# A nanobody against the acylphosphatase of Azovibrio restrictus

The target is an acylphosphatase from Azovibrio restrictus: MKSETMHLLISGLVQGVGYRASLQREATARHIEGWVRNLASGQVEALVCGTPFAIDSLLDWARQGPPGARVDEIGCEPSSASVPPGYGFQVHPSP

The starting binder is a nanobody (VHH): QVQLQESGGGLVQAGGSLRLTCALSERRFRNYTLGWFRQPPGKEREFVASLGPTGYLAHYTDSVKGRFTISRDNAENTLYLQMNSLKTEDTAVYYCAAARLGREFTAETIDYWGQGTQVTVSS

Residues are numbered sequentially along each chain, without an antibody numbering scheme. The site spans a target helix, from P52 to Q64, and the neighboring strand, from V71 to P78, with M1, E4 and M6 nearby. The nanobody's CDR2 loop lies along the helix, while CDR1 and CDR3 reach both helix and strand.

All structures here are modeled, and their consequences for binding are estimates that no experiment has tested. Each mutant is made from the running best and compared with it.

## Around the three binding loops

The binder's L57, in CDR2, rests against the target's F53, D56 and S57, and its backbone hydrogen-bonds to D56. What does L57I do to predicted binding?

It impairs it, and the starting design stays. The mutant cannot be placed reliably on the target. Isoleucine branches closer to the backbone than leucine does, which may suit this helix surface poorly.

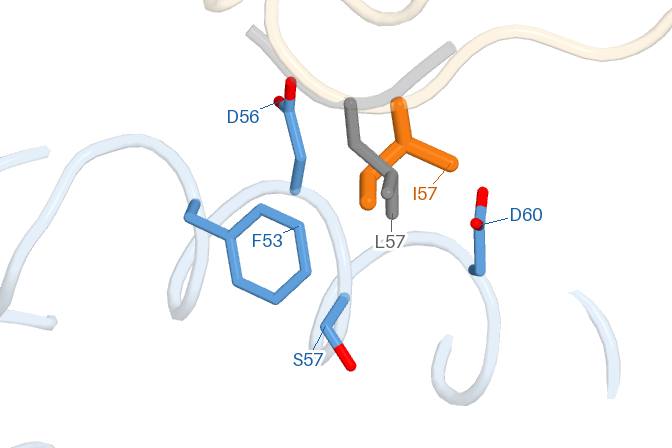
L57I is shown beside the target's F53, D56, S57 and D60, with the old side chain gray, the new one orange and target residues blue. Each close-up shows one of several predicted models, with close polar atoms joined by dashes; the description keeps to bonds found in a majority of the models.

The binder's R28, in CDR1, has no consistent contact with the target. Is R28Y expected to help or harm binding?

Neither, really, and it is not kept. Tyrosine finds no lasting partner either, suggesting that this position lies outside the working interface. Elsewhere, the backbone hydrogen bond from the binder's R103 to the target's R63 disappears at no evident cost.

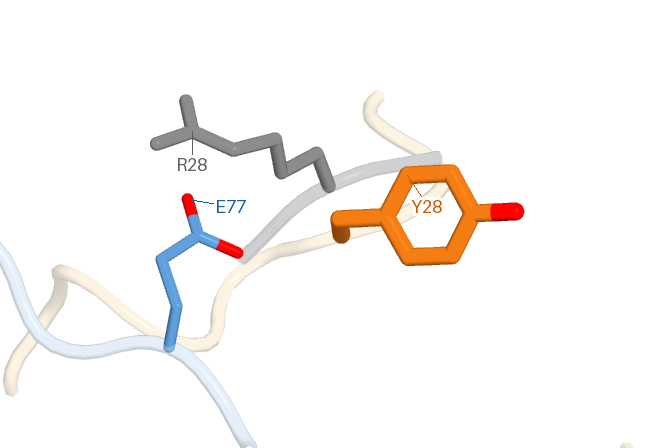
R28Y is shown with the target's E77.

In CDR3, the binder's L101 touches the target's L59 and I74 and forms a backbone-to-backbone hydrogen bond with I74. Is the L101V mutant predicted to bind more or less avidly?

More avidly, and it becomes the running best. Valine keeps the bond and the packing with I74 but loses L59 in this model. The contacts alone do not explain the gain, though a compact side chain may sit more easily between helix and strand.

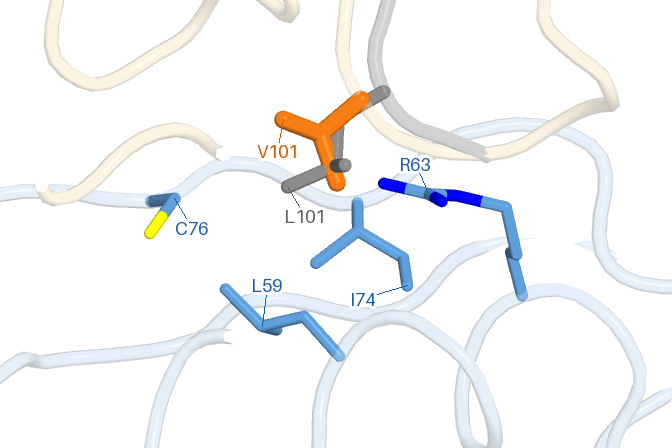
L101V is shown among the target's L59, R63, I74 and C76.

## CDR2 at the start of the helix

The binder's T54 nestles against the target's P52, I55 and D56. It hydrogen-bonds to the P52 backbone and engages D56 through both side chain and backbone. Would you estimate that T54I strengthens, weakens or preserves binding?

It weakens it, by this estimate. Isoleucine keeps the packing and its backbone bond, and even reaches the target's M6, but the other hydrogen bonds go with the hydroxyl. Extra hydrophobic contact apparently cannot repay that loss.

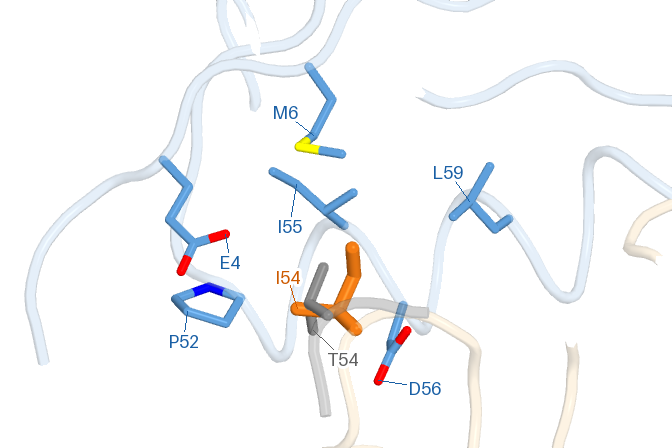
T54I is shown with the target's E4, M6, P52, I55, D56 and L59.

With threonine still bonded to the target's P52 and D56, is T54Y predicted to improve on the running best?

No, it is a large step backward, with no dependable bound arrangement. Tyrosine has a hydroxyl too, but carries it at the far end of a bulky ring, probably beyond the reach of threonine's partners.

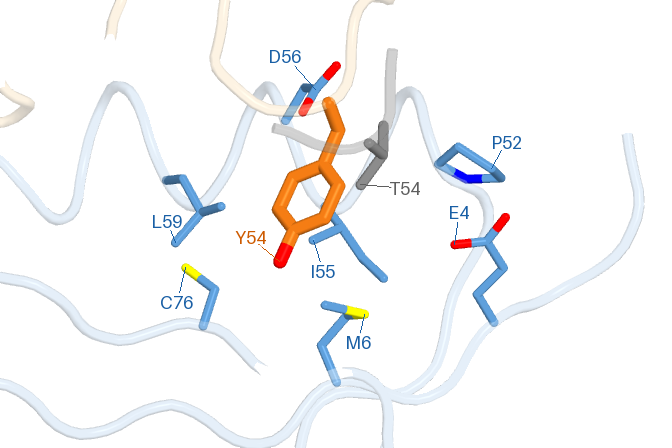
T54Y is shown with the target's E4, M6, P52, I55, D56, L59 and C76.

T54G removes the side chain that meets the target's P52, I55 and D56. What happens to modeled binding?

It is severely impaired, and again the placement is uncertain. Glycine offers neither packing nor a hydroxyl. Together, these mutants suggest that threonine supplies both in just the right size, and it stays.

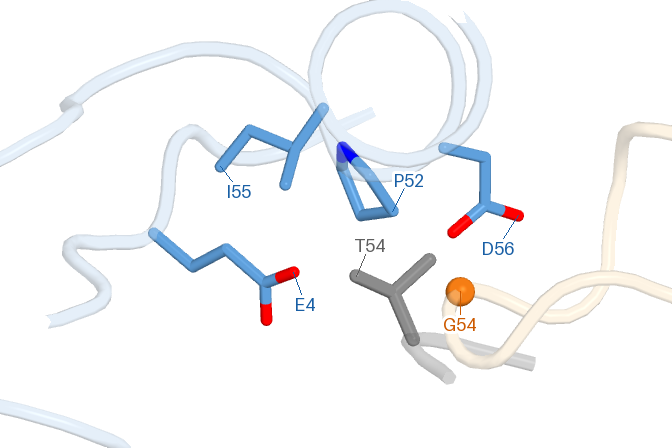
T54G is shown with the target's E4, P52, I55 and D56.

## CDR3 and CDR2 along the helix and strand

The binder's R103, in CDR3, only grazes the target's R63 and D72. Does R103I help or harm predicted binding?

It harms it, so arginine remains. Isoleucine brushes the same residues, leaving the loss unexplained by contacts. A positive charge may be useful near the acidic D72.

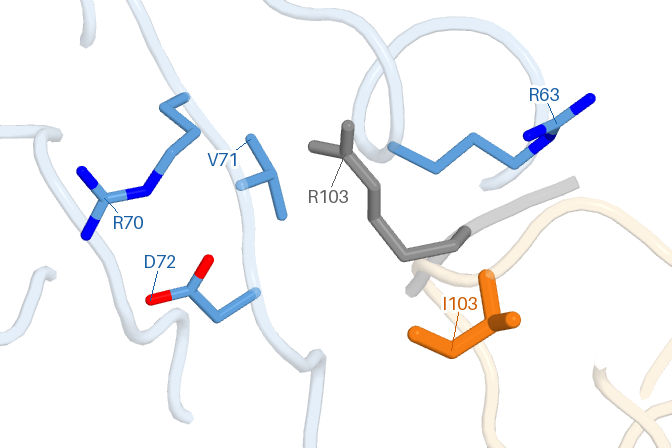
R103I is shown near the target's R63, R70, V71 and D72.

Back in CDR2, the binder's Y56 lies against the target's M1, P52 and F53, with a backbone hydrogen bond to the target's D56. Should we expect the Y56D mutant to bind more or less avidly?

Far less avidly, and no convincing complex emerges. Aspartate removes the ring from a hydrophobic patch and brings negative charge near the target's own D56. Either change could be responsible.

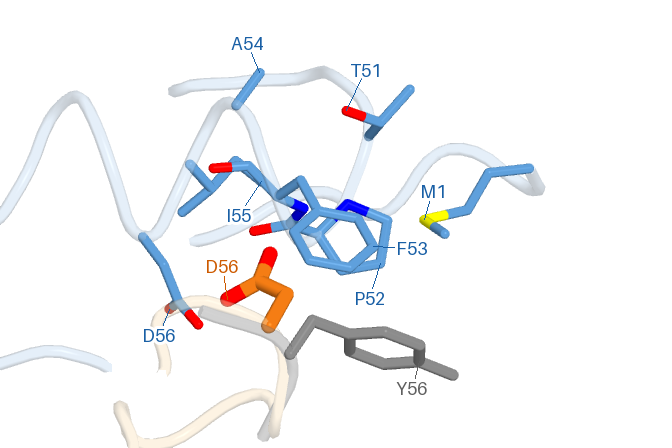
Y56D, laid onto the earlier design's pose, is shown with the target's M1, P52, F53 and D56.

The binder's A99, in CDR3, makes no regular contact with the target. What is your best estimate of how A99P affects binding?

The estimate is a drastic weakening, without a trustworthy binding position. Proline restricts the backbone and lacks an amide hydrogen, so it may distort the loop that presents the binder's V101.

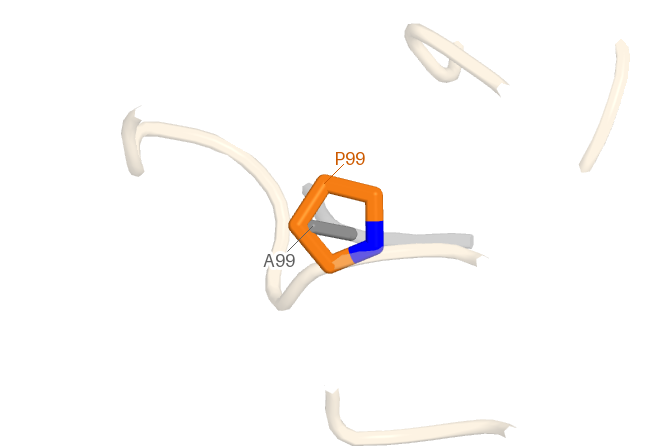
A99P is laid onto the earlier design's pose, with no target residue close enough to be drawn.

The binder's G102, also in CDR3, skims the target's R63, V71, E73 and I74. Is G102D a predicted improvement?

No, it is a major setback, and the model cannot settle on how the mutant binds. Although R63 could offer a positive partner, aspartate may be repelled by E73 or lack room.

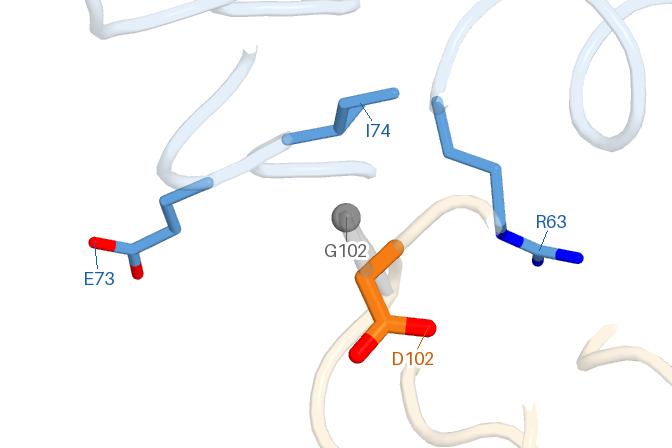
G102D, laid onto the earlier design's pose, is shown with the target's R63, E73 and I74.

G102A puts a methyl group on that same glycine, lightly touching the target's R63 and strand. What is the predicted effect on binding?

It improves greatly, and the running best now carries L101V and G102A. Alanine settles against the target's E73. It probably fills a small gap without adding charge, and may also steady the loop.

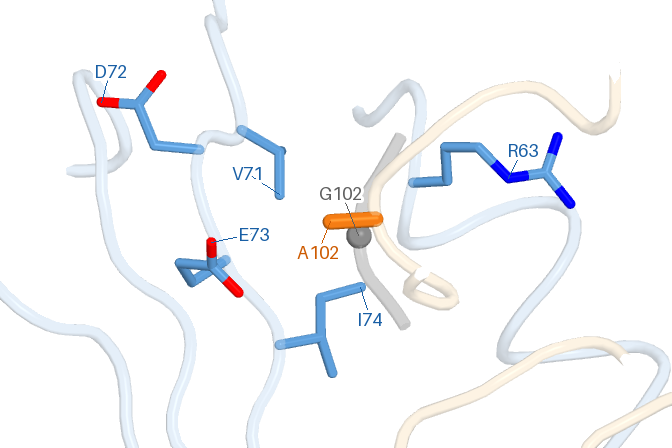
G102A is shown with the target's R63, V71, D72, E73 and I74.

In this running best, the binder's V101 contacts the target's L59, I74 and C76, and its backbone hydrogen-bonds to R63. Would V101W be expected to help or harm binding?

It does great harm in the prediction, so valine stays. Tryptophan retains L59, I74 and the backbone bond and leans on R63, but loses C76. The binder's E104 also loses its hydrogen bond to the target's Q64. Since valine outdoes both leucine and tryptophan, bulk here probably displaces the loop.

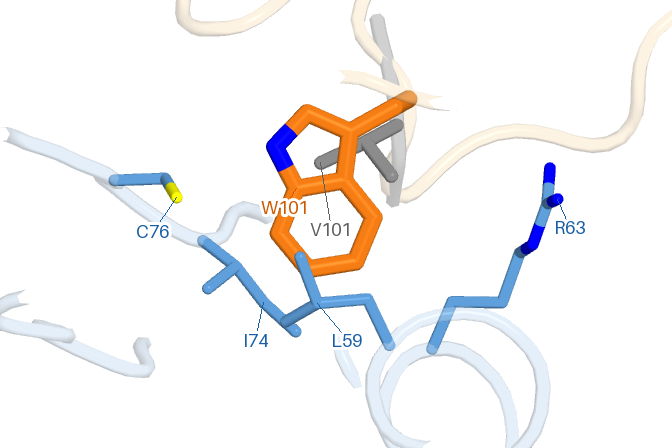
V101W is shown among the target's L59, R63, I74 and C76.

## CDR2 around the target's F53

The binder's Y56 still covers the target's M1, P52 and F53. Is the Y56R mutant modeled as binding more or less avidly?

Much less avidly, with no reliable fit to the target. Since opposite charges both fare badly, the likelier common cause is the loss of tyrosine's ring from this hydrophobic patch.

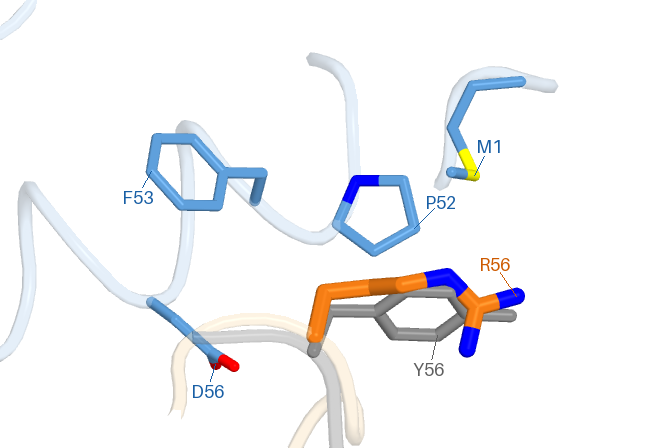
Y56R is shown with the target's M1, P52, F53 and D56.

Next door, the binder's L57 sits against the target's F53, D56 and S57. Do you estimate that L57N strengthens, weakens or preserves binding?

It weakens it sharply, by this estimate. Asparagine still touches F53 and D56 and gains a hydrogen bond to the target's D60, but loses S57 and the backbone bond to D56. The new polar link seems a poor exchange for leucine's hydrophobic fit.

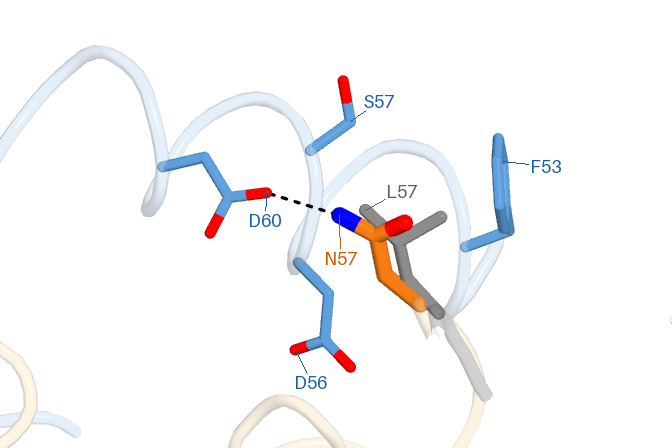
L57N is shown with the target's F53, D56, S57 and D60.

## CDR1 at the end of the strand

The binder's R30 leans against the target's P78. Is R30W predicted to be an advance on the running best?

Yes, a large one, and it joins L101V and G102A. Tryptophan keeps P78, adds contact with the target's M6 and hydrogen-bonds to the backbone of C76. Its broad ring probably suits the nonpolar methionine and proline, while its ring NH can donate to a backbone carbonyl.

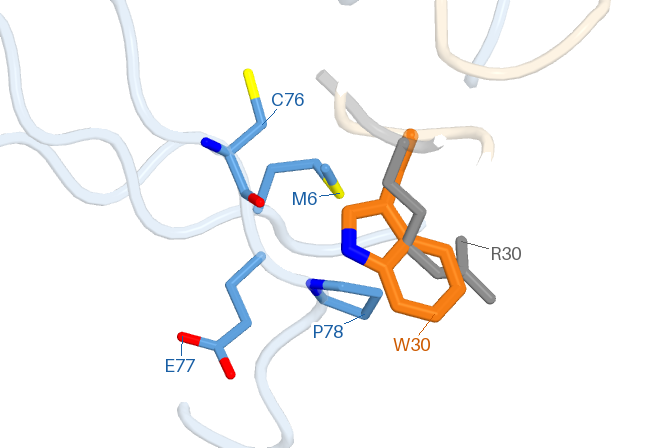
R30W is shown with the target's M6, C76, E77 and P78.

## Along the helix and beside the target's E73

The binder's E104, in CDR3, hydrogen-bonds to the target's Q64. What does E104R do to expected binding?

It has essentially no effect and is not kept. Arginine loses the bond and only brushes the target's R63 and Q64. Even a charge reversal is tolerated, so this bond probably contributes little.

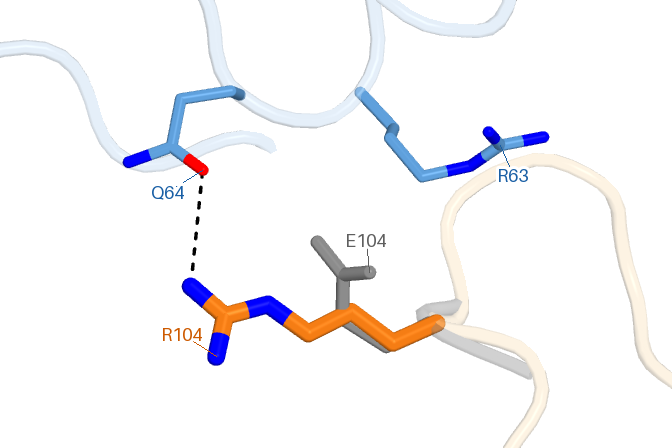
E104R is shown with the target's R63 and Q64.

L57Y places an aromatic ring where the binder's leucine meets the target's F53, D56 and S57. Does it help or harm modeled binding?

It harms it, and leucine stays. Tyrosine keeps all those contacts and the backbone bond to D56, and extends to the target's D60, so the contacts give no clear cause. With isoleucine and asparagine also inferior, leucine's particular shape seems to matter.

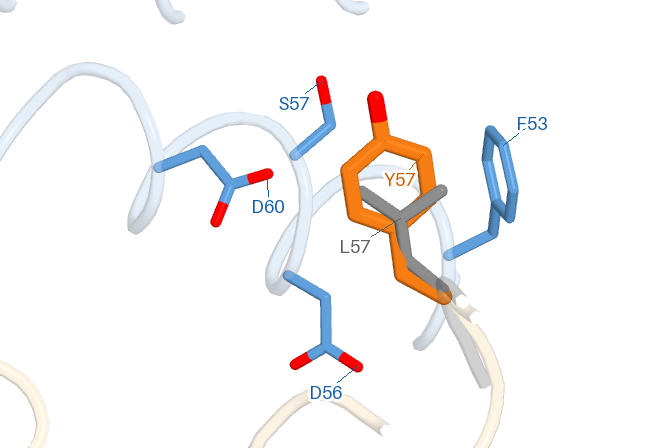
L57Y is shown with the target's F53, D56, S57 and D60.

The binder's A102 rests on the target's E73. With W30 now present, is the A102G mutant predicted to bind more or less avidly?

Less avidly, so alanine is retained. Glycine loses the E73 contact and merely skims the target's R63, V71 and I74. This reversal supports the inference that the methyl group itself is useful.

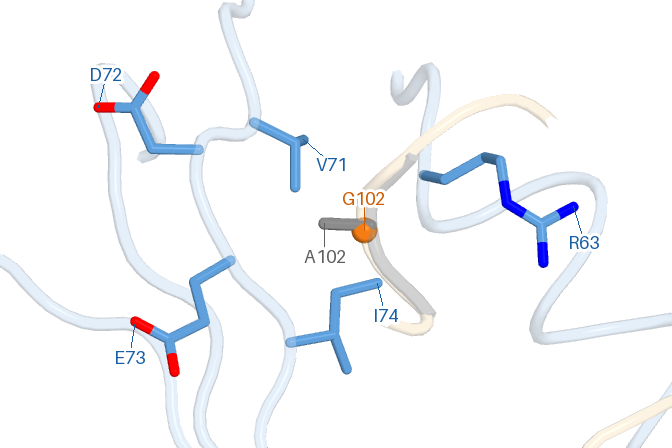
A102G is shown with the target's R63, V71, D72, E73 and I74.

## What this target wants

The best design overall carries R30W, L101V and G102A, and is predicted to bind far better than the start, with a confidently modeled interface: QVQLQESGGGLVQAGGSLRLTCALSERRFWNYTLGWFRQPPGKEREFVASLGPTGYLAHYTDSVKGRFTISRDNAENTLYLQMNSLKTEDTAVYYCAAARVAREFTAETIDYWGQGTQVTVSS

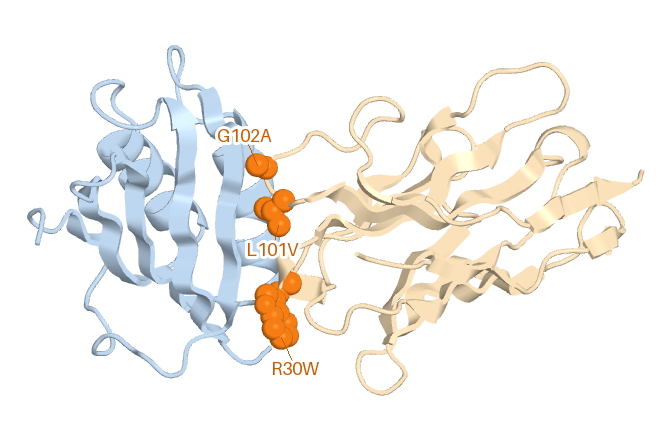
The final complex is shown with the target pale blue, the binder pale orange and the side chains that differ from the start as orange spheres.

Along the helix, the predictions favor the original CDR2. The binder needs a small hydroxyl-bearing threonine at 54 for the target's P52 and D56, tyrosine's ring at 56 over M1, P52 and F53, and leucine at 57 against F53, D56 and S57.

Along the strand, they favor side chains sized to the space. These are a broad tryptophan at binder position 30 for the target's M6, C76 and P78, a compact valine at 101 among L59, I74 and C76, and alanine at 102 against E73. Arginine is preferred to isoleucine at 103, whereas positions 28 and 104 tolerate the substitutions tried.

The final model also has the binder's T33 hydrogen-bonded to the target's R63, H59 hydrogen-bonded to D60, P53 against L59, and R100 in a salt bridge with E73. No mutant tests their importance.

The predictions argue against losing threonine at binder position 54, charge at 56, reshaping 57, proline at 99, bulk at 101, and aspartate or glycine at 102. They also warn against trading an established fit for an extra contact, which goes unrewarded in T54I, L57N and L57Y.